Interviewer: The target, an MFS transporter from Effusibacillus or possibly one domain of it, reads: MGQVRGFFEYKILPEKRAAYLRWSPQWKQLMRAAGLDDFAVLESNQRPNQFLETFTVESIGQYESIVQGLTQQAAYRELRARLDELLEGGRERMKIWFFTEMC

The starting 89-residue minibinder reads: GRLPLNPDDRRLLELIREARAVAREPPSDAAFAEIGRIAAEGIAVWRRVRDPDPRRYSRGFHYLEEILEIQGSMNDDERAWRRARASGL

Modelled complex:
């Protein structure tokens, strides 16, 4: 049974690190409430301020549905806009990856 | 270096521009219907080209997300607009 693991990768402006660390618990709470029960935020041990969000979904389609619901929430849009201010290179540089679990 | 835009990326960018334009219009039944159409087309475009290349997938998702955020904001505006009209009766 292949679940899908999703990843969001991005870098935070070094001068915005403290703001990001205040932001990320709120984001985690929102993502988990939306159904990403194992949502977590990780920082690279090799690249300071390089972060990876991780989560599991049944399919990319399920993730799409979760995002459609999230974008309807003012709380989501407010938090998402705050992240844009923290990102090195802006929203355009964020990467999303999906991998099917094979074992 | 940025990947070249394919036709679907270009269409999603056009839809963002259209969404932004309709969001600037005065509230009306037509404007709220139009943002719904734009969002539905954006979803359909992104679903058709769901590309396993992570760079294209990320860019397309980013474009779709922006369209959906505009729609969400306008849906809030629609509810407020309709409430105000009902209260005026």
């Amino acid at each position: 049974m292949g679940q899908v693991r999703g990843f969001f990768e991005y870098k935070i402006l070094p001068e915005k690190r403290a703001a990001y660390l205040r932001w990320s618990p709120q984001w985690k709470q929102l993502m988990r409430a939306a159904g990403l029960d194992d949502f977590a935020v990780l920082e690279s041990n090799q690249r300071p301020n390089q972060f990876l969000e991780t989560f599991t979904v049944e399919s990319i389609g399920q993730y799409e549905s979760i995002v459609q619901g999230l974008t309807q929430q003012a709380a989501y849009r407010e938090l998402r806009a705050r992240l844009d201010e923290l990102l090195e290179g802006g929203r355009e540089r964020m990467k999303i990856w999906f991998f099917t679990e094979m074992c | 270096g940025r990947l070249p835009l394919n036709p679907d990326d270009r269409r999603l960018l056009e839809l963002i521009r259209e969404a932004r334009a309709v969001a600037r219009e005065p509230p009306s039944d037509a404007a709220f219907a139009e943002i719904g159409r734009i969002a539905a087309e954006g979803i359909a475009v992104w679903r058709r080209v769901r590309d396993p290349d992570p760079r294209r997938y990320s860019r397309g998702f980013h474009y779709l997300e922006e369209i959906l955020e505009i729609q969400g904001s306008m849906n809030d505006d629609e509810r407020a607009w309709r409430r105000a009209r009902a209260s005026g009766l």

Where do they meet?

Designer: Mainly along the binder's third helix, with help from its second. The target offers hydrophobic F8, Y63, V67, I96 and F98, acidic E64 and E92, and basic R77, R80 and R91. Every structure and binding effect here is computed rather than measured. Each variant is compared with the parent, the best design so far, and replaces it only by doing better.

Interviewer: Would I regret ordering P54E/L68R?

Designer: Probably; predicted binding is far worse. In the parent's third helix, P54 rests on target W97, and L68 on target Q68 and T71. Charges may suit those spots poorly, but the variant has no reliable pose to show which swap matters.

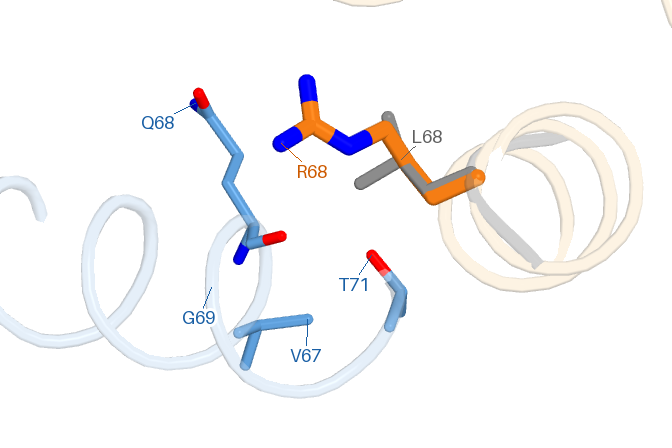
L68R overlaid on the parent's pose near target Q68 and T71, with the old side chain gray, the new orange and target residues blue. Only one of the repeated predictions is pictured each time, with dashes for its possible hydrogen bonds; a bond that most other predictions lack is treated as absent in the text.

Interviewer: Would I43L/F61Y/E66A/E69R strengthen binding?

Designer: No, it is predicted to weaken greatly, with no trustworthy pose. The parent's F61 sits against target F8, Y63 and V67, and its E69 pairs with target R91. Reversing that charge could cause repulsion, though no swap is isolated.

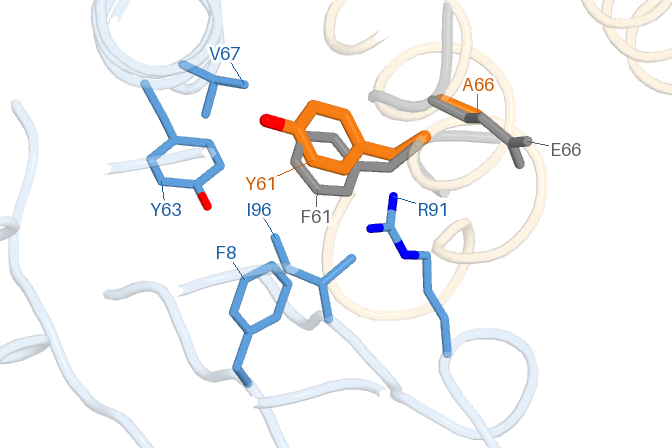
F61Y and E66A overlaid on the parent's pose near target Y63, V67 and R91.

Interviewer: Does D9E bind more tightly than the parent?

Designer: Yes, in the prediction, so it is carried forward. Neither residue at this first-helix position keeps contact with the target. Elsewhere, binder Y57 gains a hydrogen bond to target E64 while binder R47 loses its salt bridge there. The contacts don't really explain the gain.

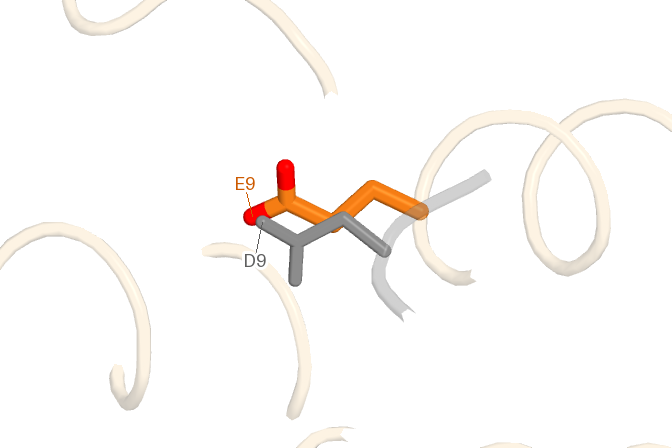
D9E, with no target residue close enough to draw.

Interviewer: Summarise the consequence of W46F/E65T.

Designer: Enhanced predicted binding, making this the parent. Binder position 46, in the second helix, only grazes target E64 either way. Binder T65 gives up glutamate's hydrogen bond to target Y76 and its salt bridges to target R80 and R91. Those bonds appear dispensable, but I can't say which swap helps.

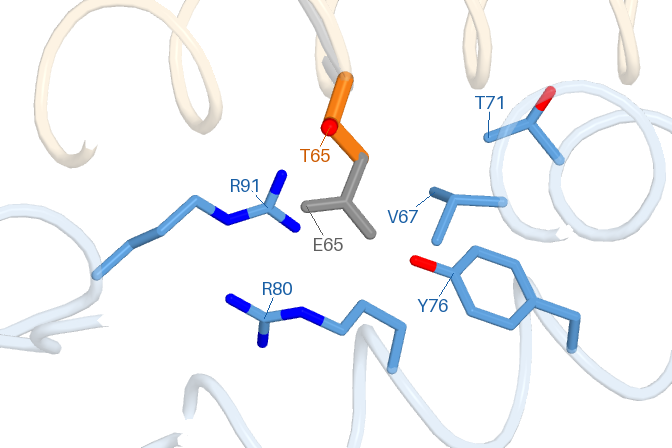
E65T beside target V67, Y76, R80 and R91.

Interviewer: What is the expected effect of H62N?

Designer: Essentially none, so the parent stays. Binder H62 touches target F8, R91 and M94 and hydrogen-bonds to the M94 backbone. Asparagine has less reach but bonds to the target's R91 backbone, apparently an even trade.

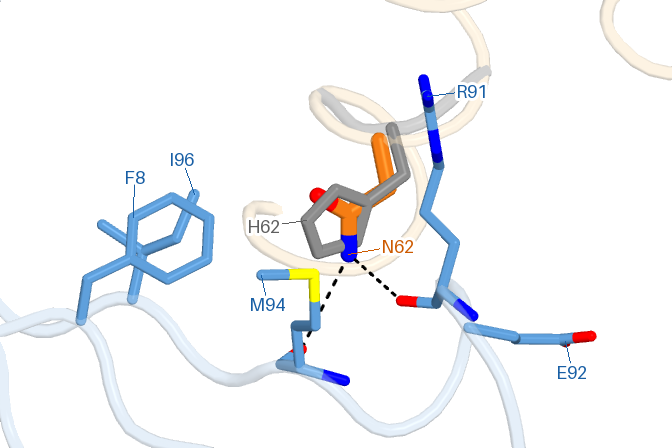
H62N beside target F8, R91 and M94.

Interviewer: Predict target engagement for F46I/Y57K/F61D/L68Y.

Designer: Probably much weaker. Binder K57 pairs with target E64 but abandons tyrosine's contacts with target I60, I96 and F98. Binder D61 replaces a ring on target Y63 and V67 with a negative charge near E64. Lost hydrophobic contact and repulsion are plausible causes.

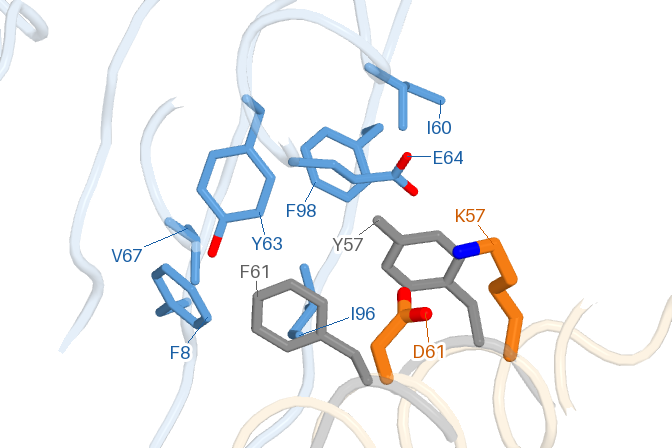
Y57K and F61D among target I60, Y63, E64, V67 and F98.

Interviewer: Would ordering S58K be a mistake?

Designer: Probably; modelled binding gets worse. Binder S58 lies against target K95 and hydrogen-bonds to the strand backbone at I96. Lysine bonds to the backbone of target E92 and M94 instead, and binder H62 loses its hold on M94. A small side chain seems to fit better.

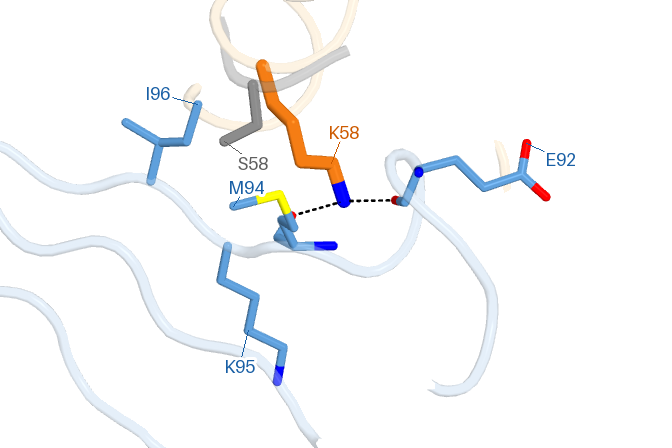
S58K beside target E92, M94, K95 and I96.

Interviewer: With Q71D, would binding get stronger?

Designer: No, it is predicted to stay about the same. Both side chains hydrogen-bond to target Q72, so the shorter acid seems an adequate substitute. It isn't kept here.

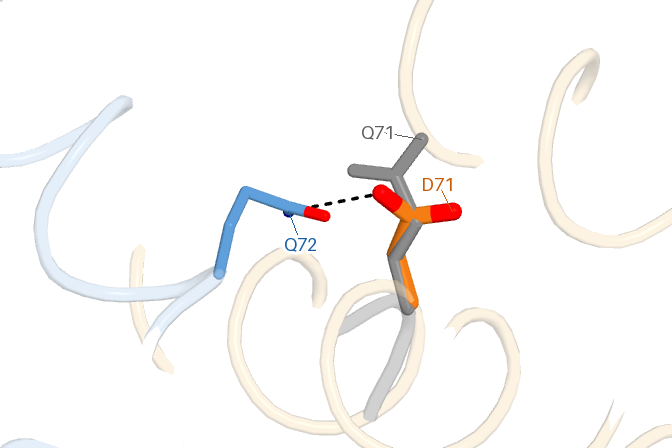
Q71D beside target Q72.

Interviewer: Is N6S a tighter binder?

Designer: No, computed binding is essentially unchanged. This binder loop position has no lasting target contact with either residue.

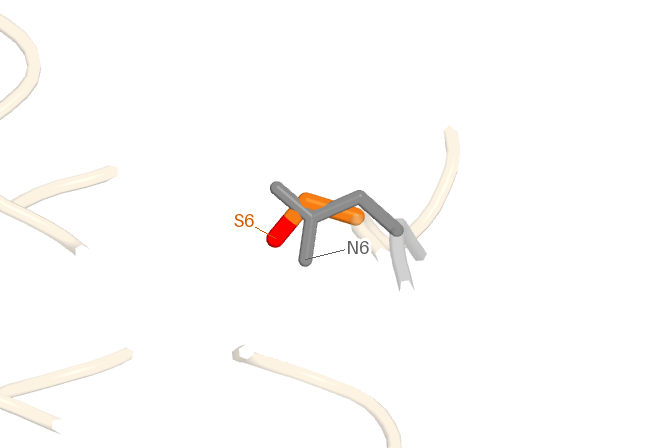
N6S, with no target residue near enough to show.

Interviewer: How would you sum up Y57F/F61Y?

Designer: Reduced predicted binding. Removing the hydroxyl at binder 57 costs the hydrogen bond to target E64. Adding one at binder 61 brings a bond to target Y63, but burying a polar group can be costly. Either swap could be responsible.

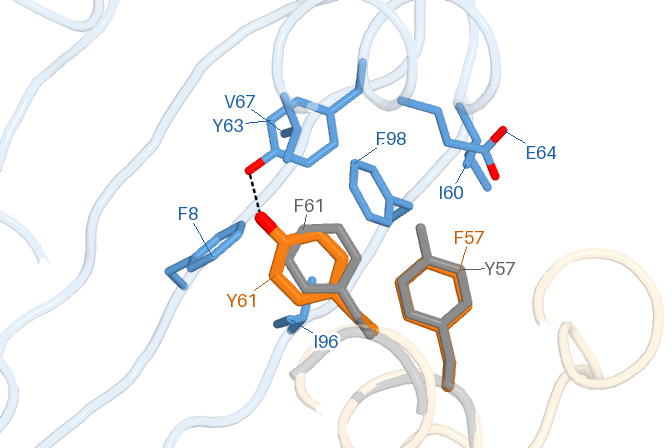
Y57F and F61Y among target Y63, E64, V67, I96 and F98.

Interviewer: What should I expect from Q71T/G72S?

Designer: Expect diminished binding. Binder S72 gains contact with target R77, but binder 71 and N75 both lose their hydrogen bonds to target Q72. That suggests this polar attachment is useful, though the swaps aren't separated.

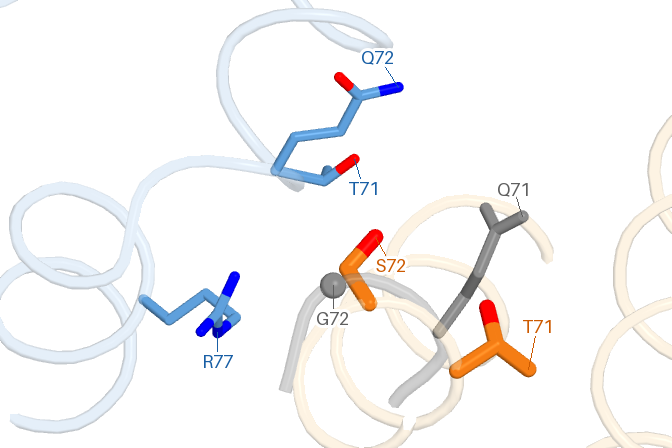
G72S and Q71T near target T71, Q72 and R77.

Interviewer: What is your prediction for P52A/G60A/H62N/Q71D?

Designer: Probably stronger engagement, and all four swaps join the parent. Binder N62 bonds to the backbone of target R91 and M94, binder T65 gains a bond to R91, and binder D71 still holds target Q72. H62N and Q71D were each neutral alone. The alanines make no steady target contact but might stabilise the binder's helices; no single swap earns the credit.

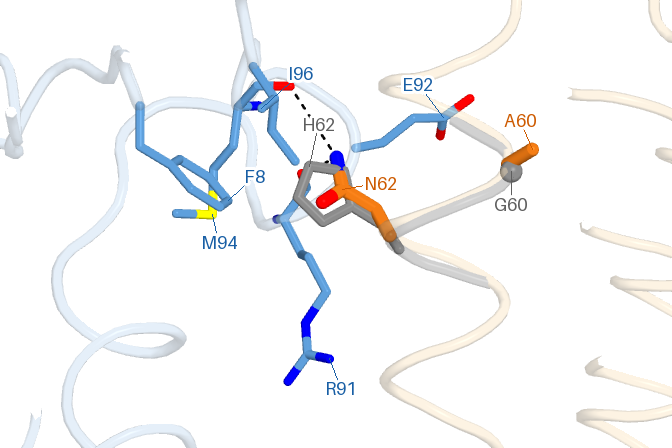
H62N and G60A, with target R91, E92 and M94.

Interviewer: Would I regret R50V/F61L/L68F/E69D?

Designer: Probably; predicted binding falls sharply. Binder V50 loses arginine's salt bridge to target E64, and binder L61 leaves target Y63 and V67 for I96. Binder D69 still pairs with target R91 but no longer lies along T71, Y76 and R77. Keeping the charge may not make up for lost reach, though these losses come together.

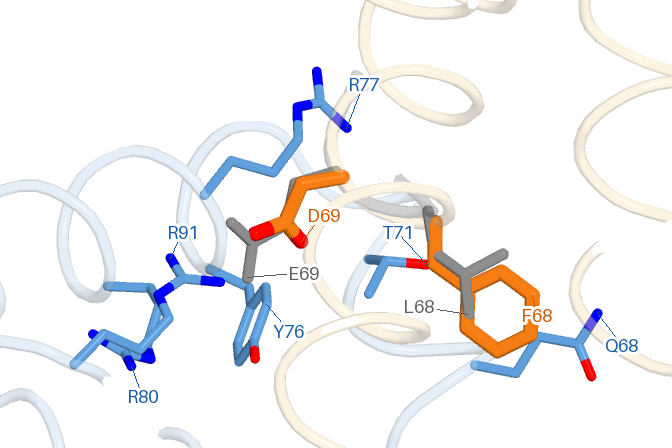
E69D and L68F near target Q68, T71, R77 and R91.

Interviewer: Would R50L/S58F make binding stronger?

Designer: No, much weaker in the model. The binder's salt bridge from position 50 to target E64 goes again. Binder F58 touches target M94 and I96 but lacks serine's backbone bond, and binder N62 loses its backbone bonds too. Bulk at 58 may disrupt the close fit, although R50L could also contribute.

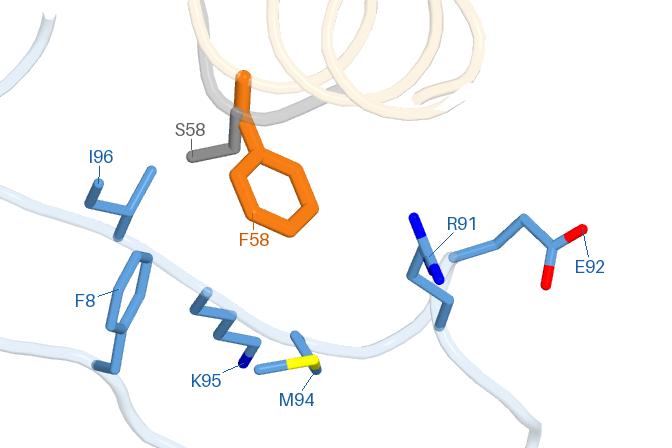
S58F beside target M94, K95 and I96.

Interviewer: Does N62D/E69V/G72K/N75M bind more tightly?

Designer: No; predicted binding is far weaker, with no dependable pose. The swaps remove the binder groups that pair with target R91 and Q72, alter a backbone-bonding amide, and put lysine near target R77. Any of these might hurt.

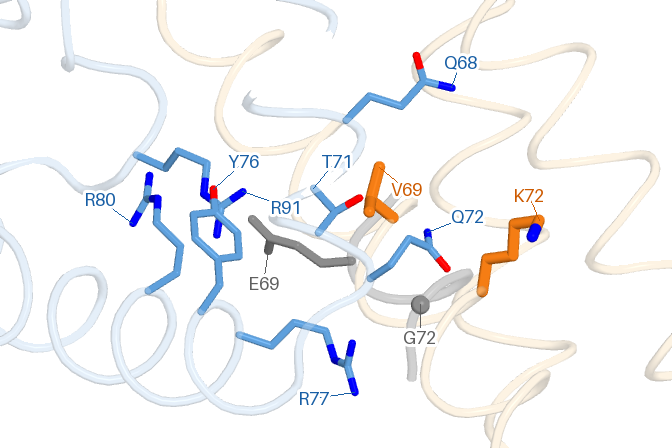
E69V and G72K overlaid on the parent's pose near target Q72, R77 and R91.

Interviewer: In a phrase, what does F61W do?

Designer: It leaves predicted binding unaltered. Tryptophan keeps the contacts with target Y63 and V67 and also reaches E64. There seems to be room for a larger ring, but no reward, so phenylalanine stays.

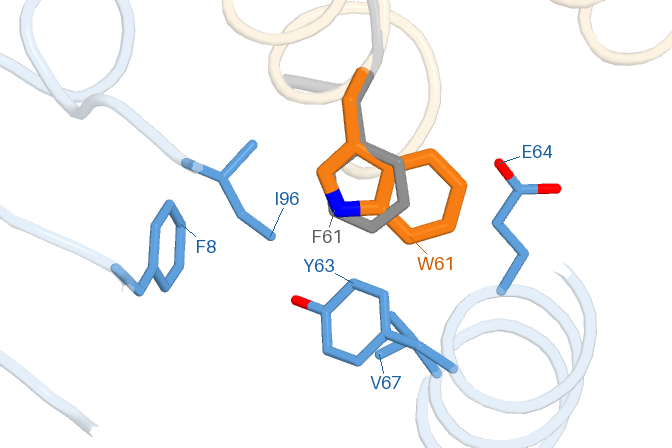
F61W against target Y63, E64 and V67.

Interviewer: And the expected effect of I43M/F46L/R50G/E66K?

Designer: Greatly diminished binding is expected. The parent's F46 and R50 both engage target E64, and its E66 lies against target R91. Losing that salt bridge or placing lysine beside arginine could be harmful, but no convincing pose emerges to check.

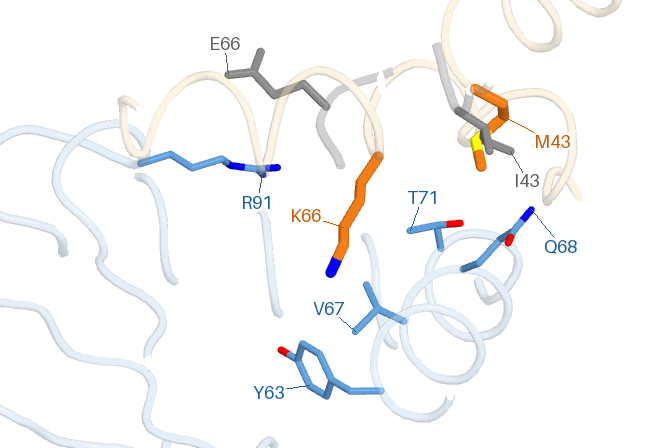
E66K and I43M overlaid on the parent's pose near target Q68 and R91.

Interviewer: Predict engagement for N62H.

Designer: Probably no change, so asparagine stays. Histidine regains contact with target F8 and M94 and keeps the M94 backbone bond, but loses the one to R91. This again suggests the two residues are interchangeable here.

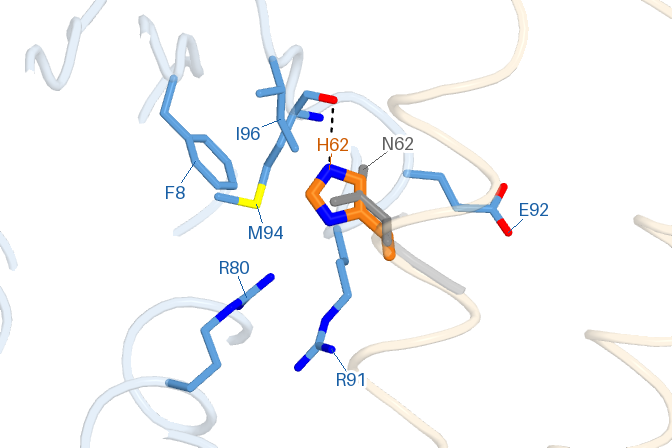
N62H beside target F8, R91 and M94.

Interviewer: Is Y63E an order I'd regret?

Designer: Probably; computed binding gets far worse, and the pose becomes uncertain. Binder Y63 hydrogen-bonds to target E92. Glutamate would put acid against acid, a likely explanation, though losing the ring may matter too.

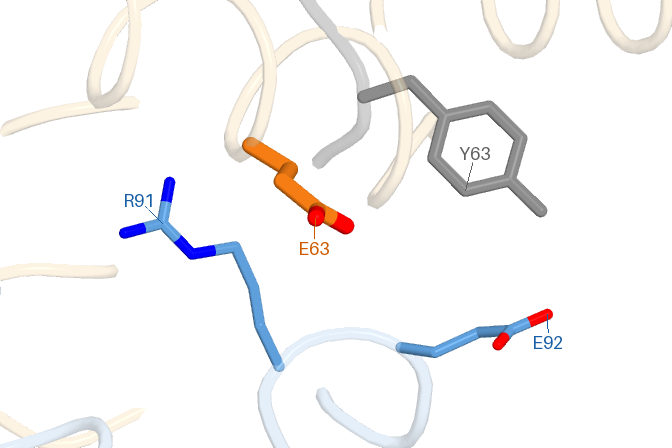
Y63E overlaid on the parent's pose near target R91 and E92.

Interviewer: Which design comes out best?

Designer: The one carrying D9E/W46F/P52A/G60A/H62N/E65T/Q71D. Its modelled interface is confident, and it is predicted to bind far better than the start: GRLPLNPDERRLLELIREARAVAREPPSDAAFAEIGRIAAEGIAVFRRVRDADPRRYSRAFNYLTEILEIDGSMNDDERAWRRARASGL

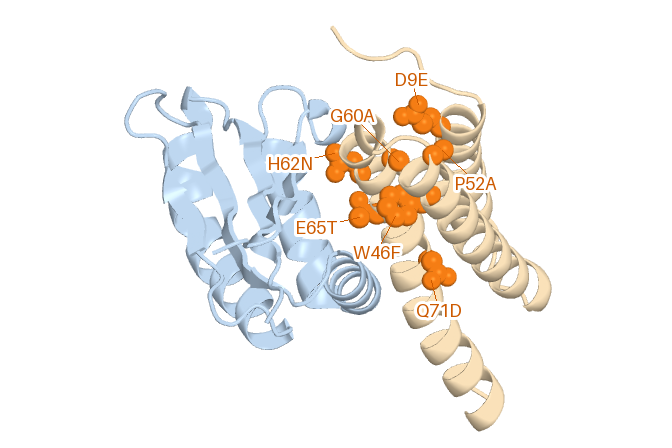
The final complex, target pale blue and binder pale orange, with side chains that differ from the start as orange spheres.

Interviewer: So what does this target want?

Designer: The predictions favor a binder helix with tyrosine at 57, covering target I60, I96 and F98 while bonding to E64, and phenylalanine or tryptophan at 61, on target Y63 and V67. They favor small serine at binder 58 and asparagine or histidine at 62, both bonding to the target's backbone.

Around that core, the favored binder has R50 facing target E64, Y63 facing target E92, L68 on target Q68 and T71, and E69 and D76 meeting target R91 and R77. Glutamine or aspartate at binder 71 joins N75 in holding target Q72, while binder 65 needs no charge.

They disfavor lysine at binder 58 and glutamate at 63. Less certainly, since those swaps come in groups, avoid bulky rings at 58, charges at 57 and 61, losing the binder's R50, and positive residues facing the target's arginines.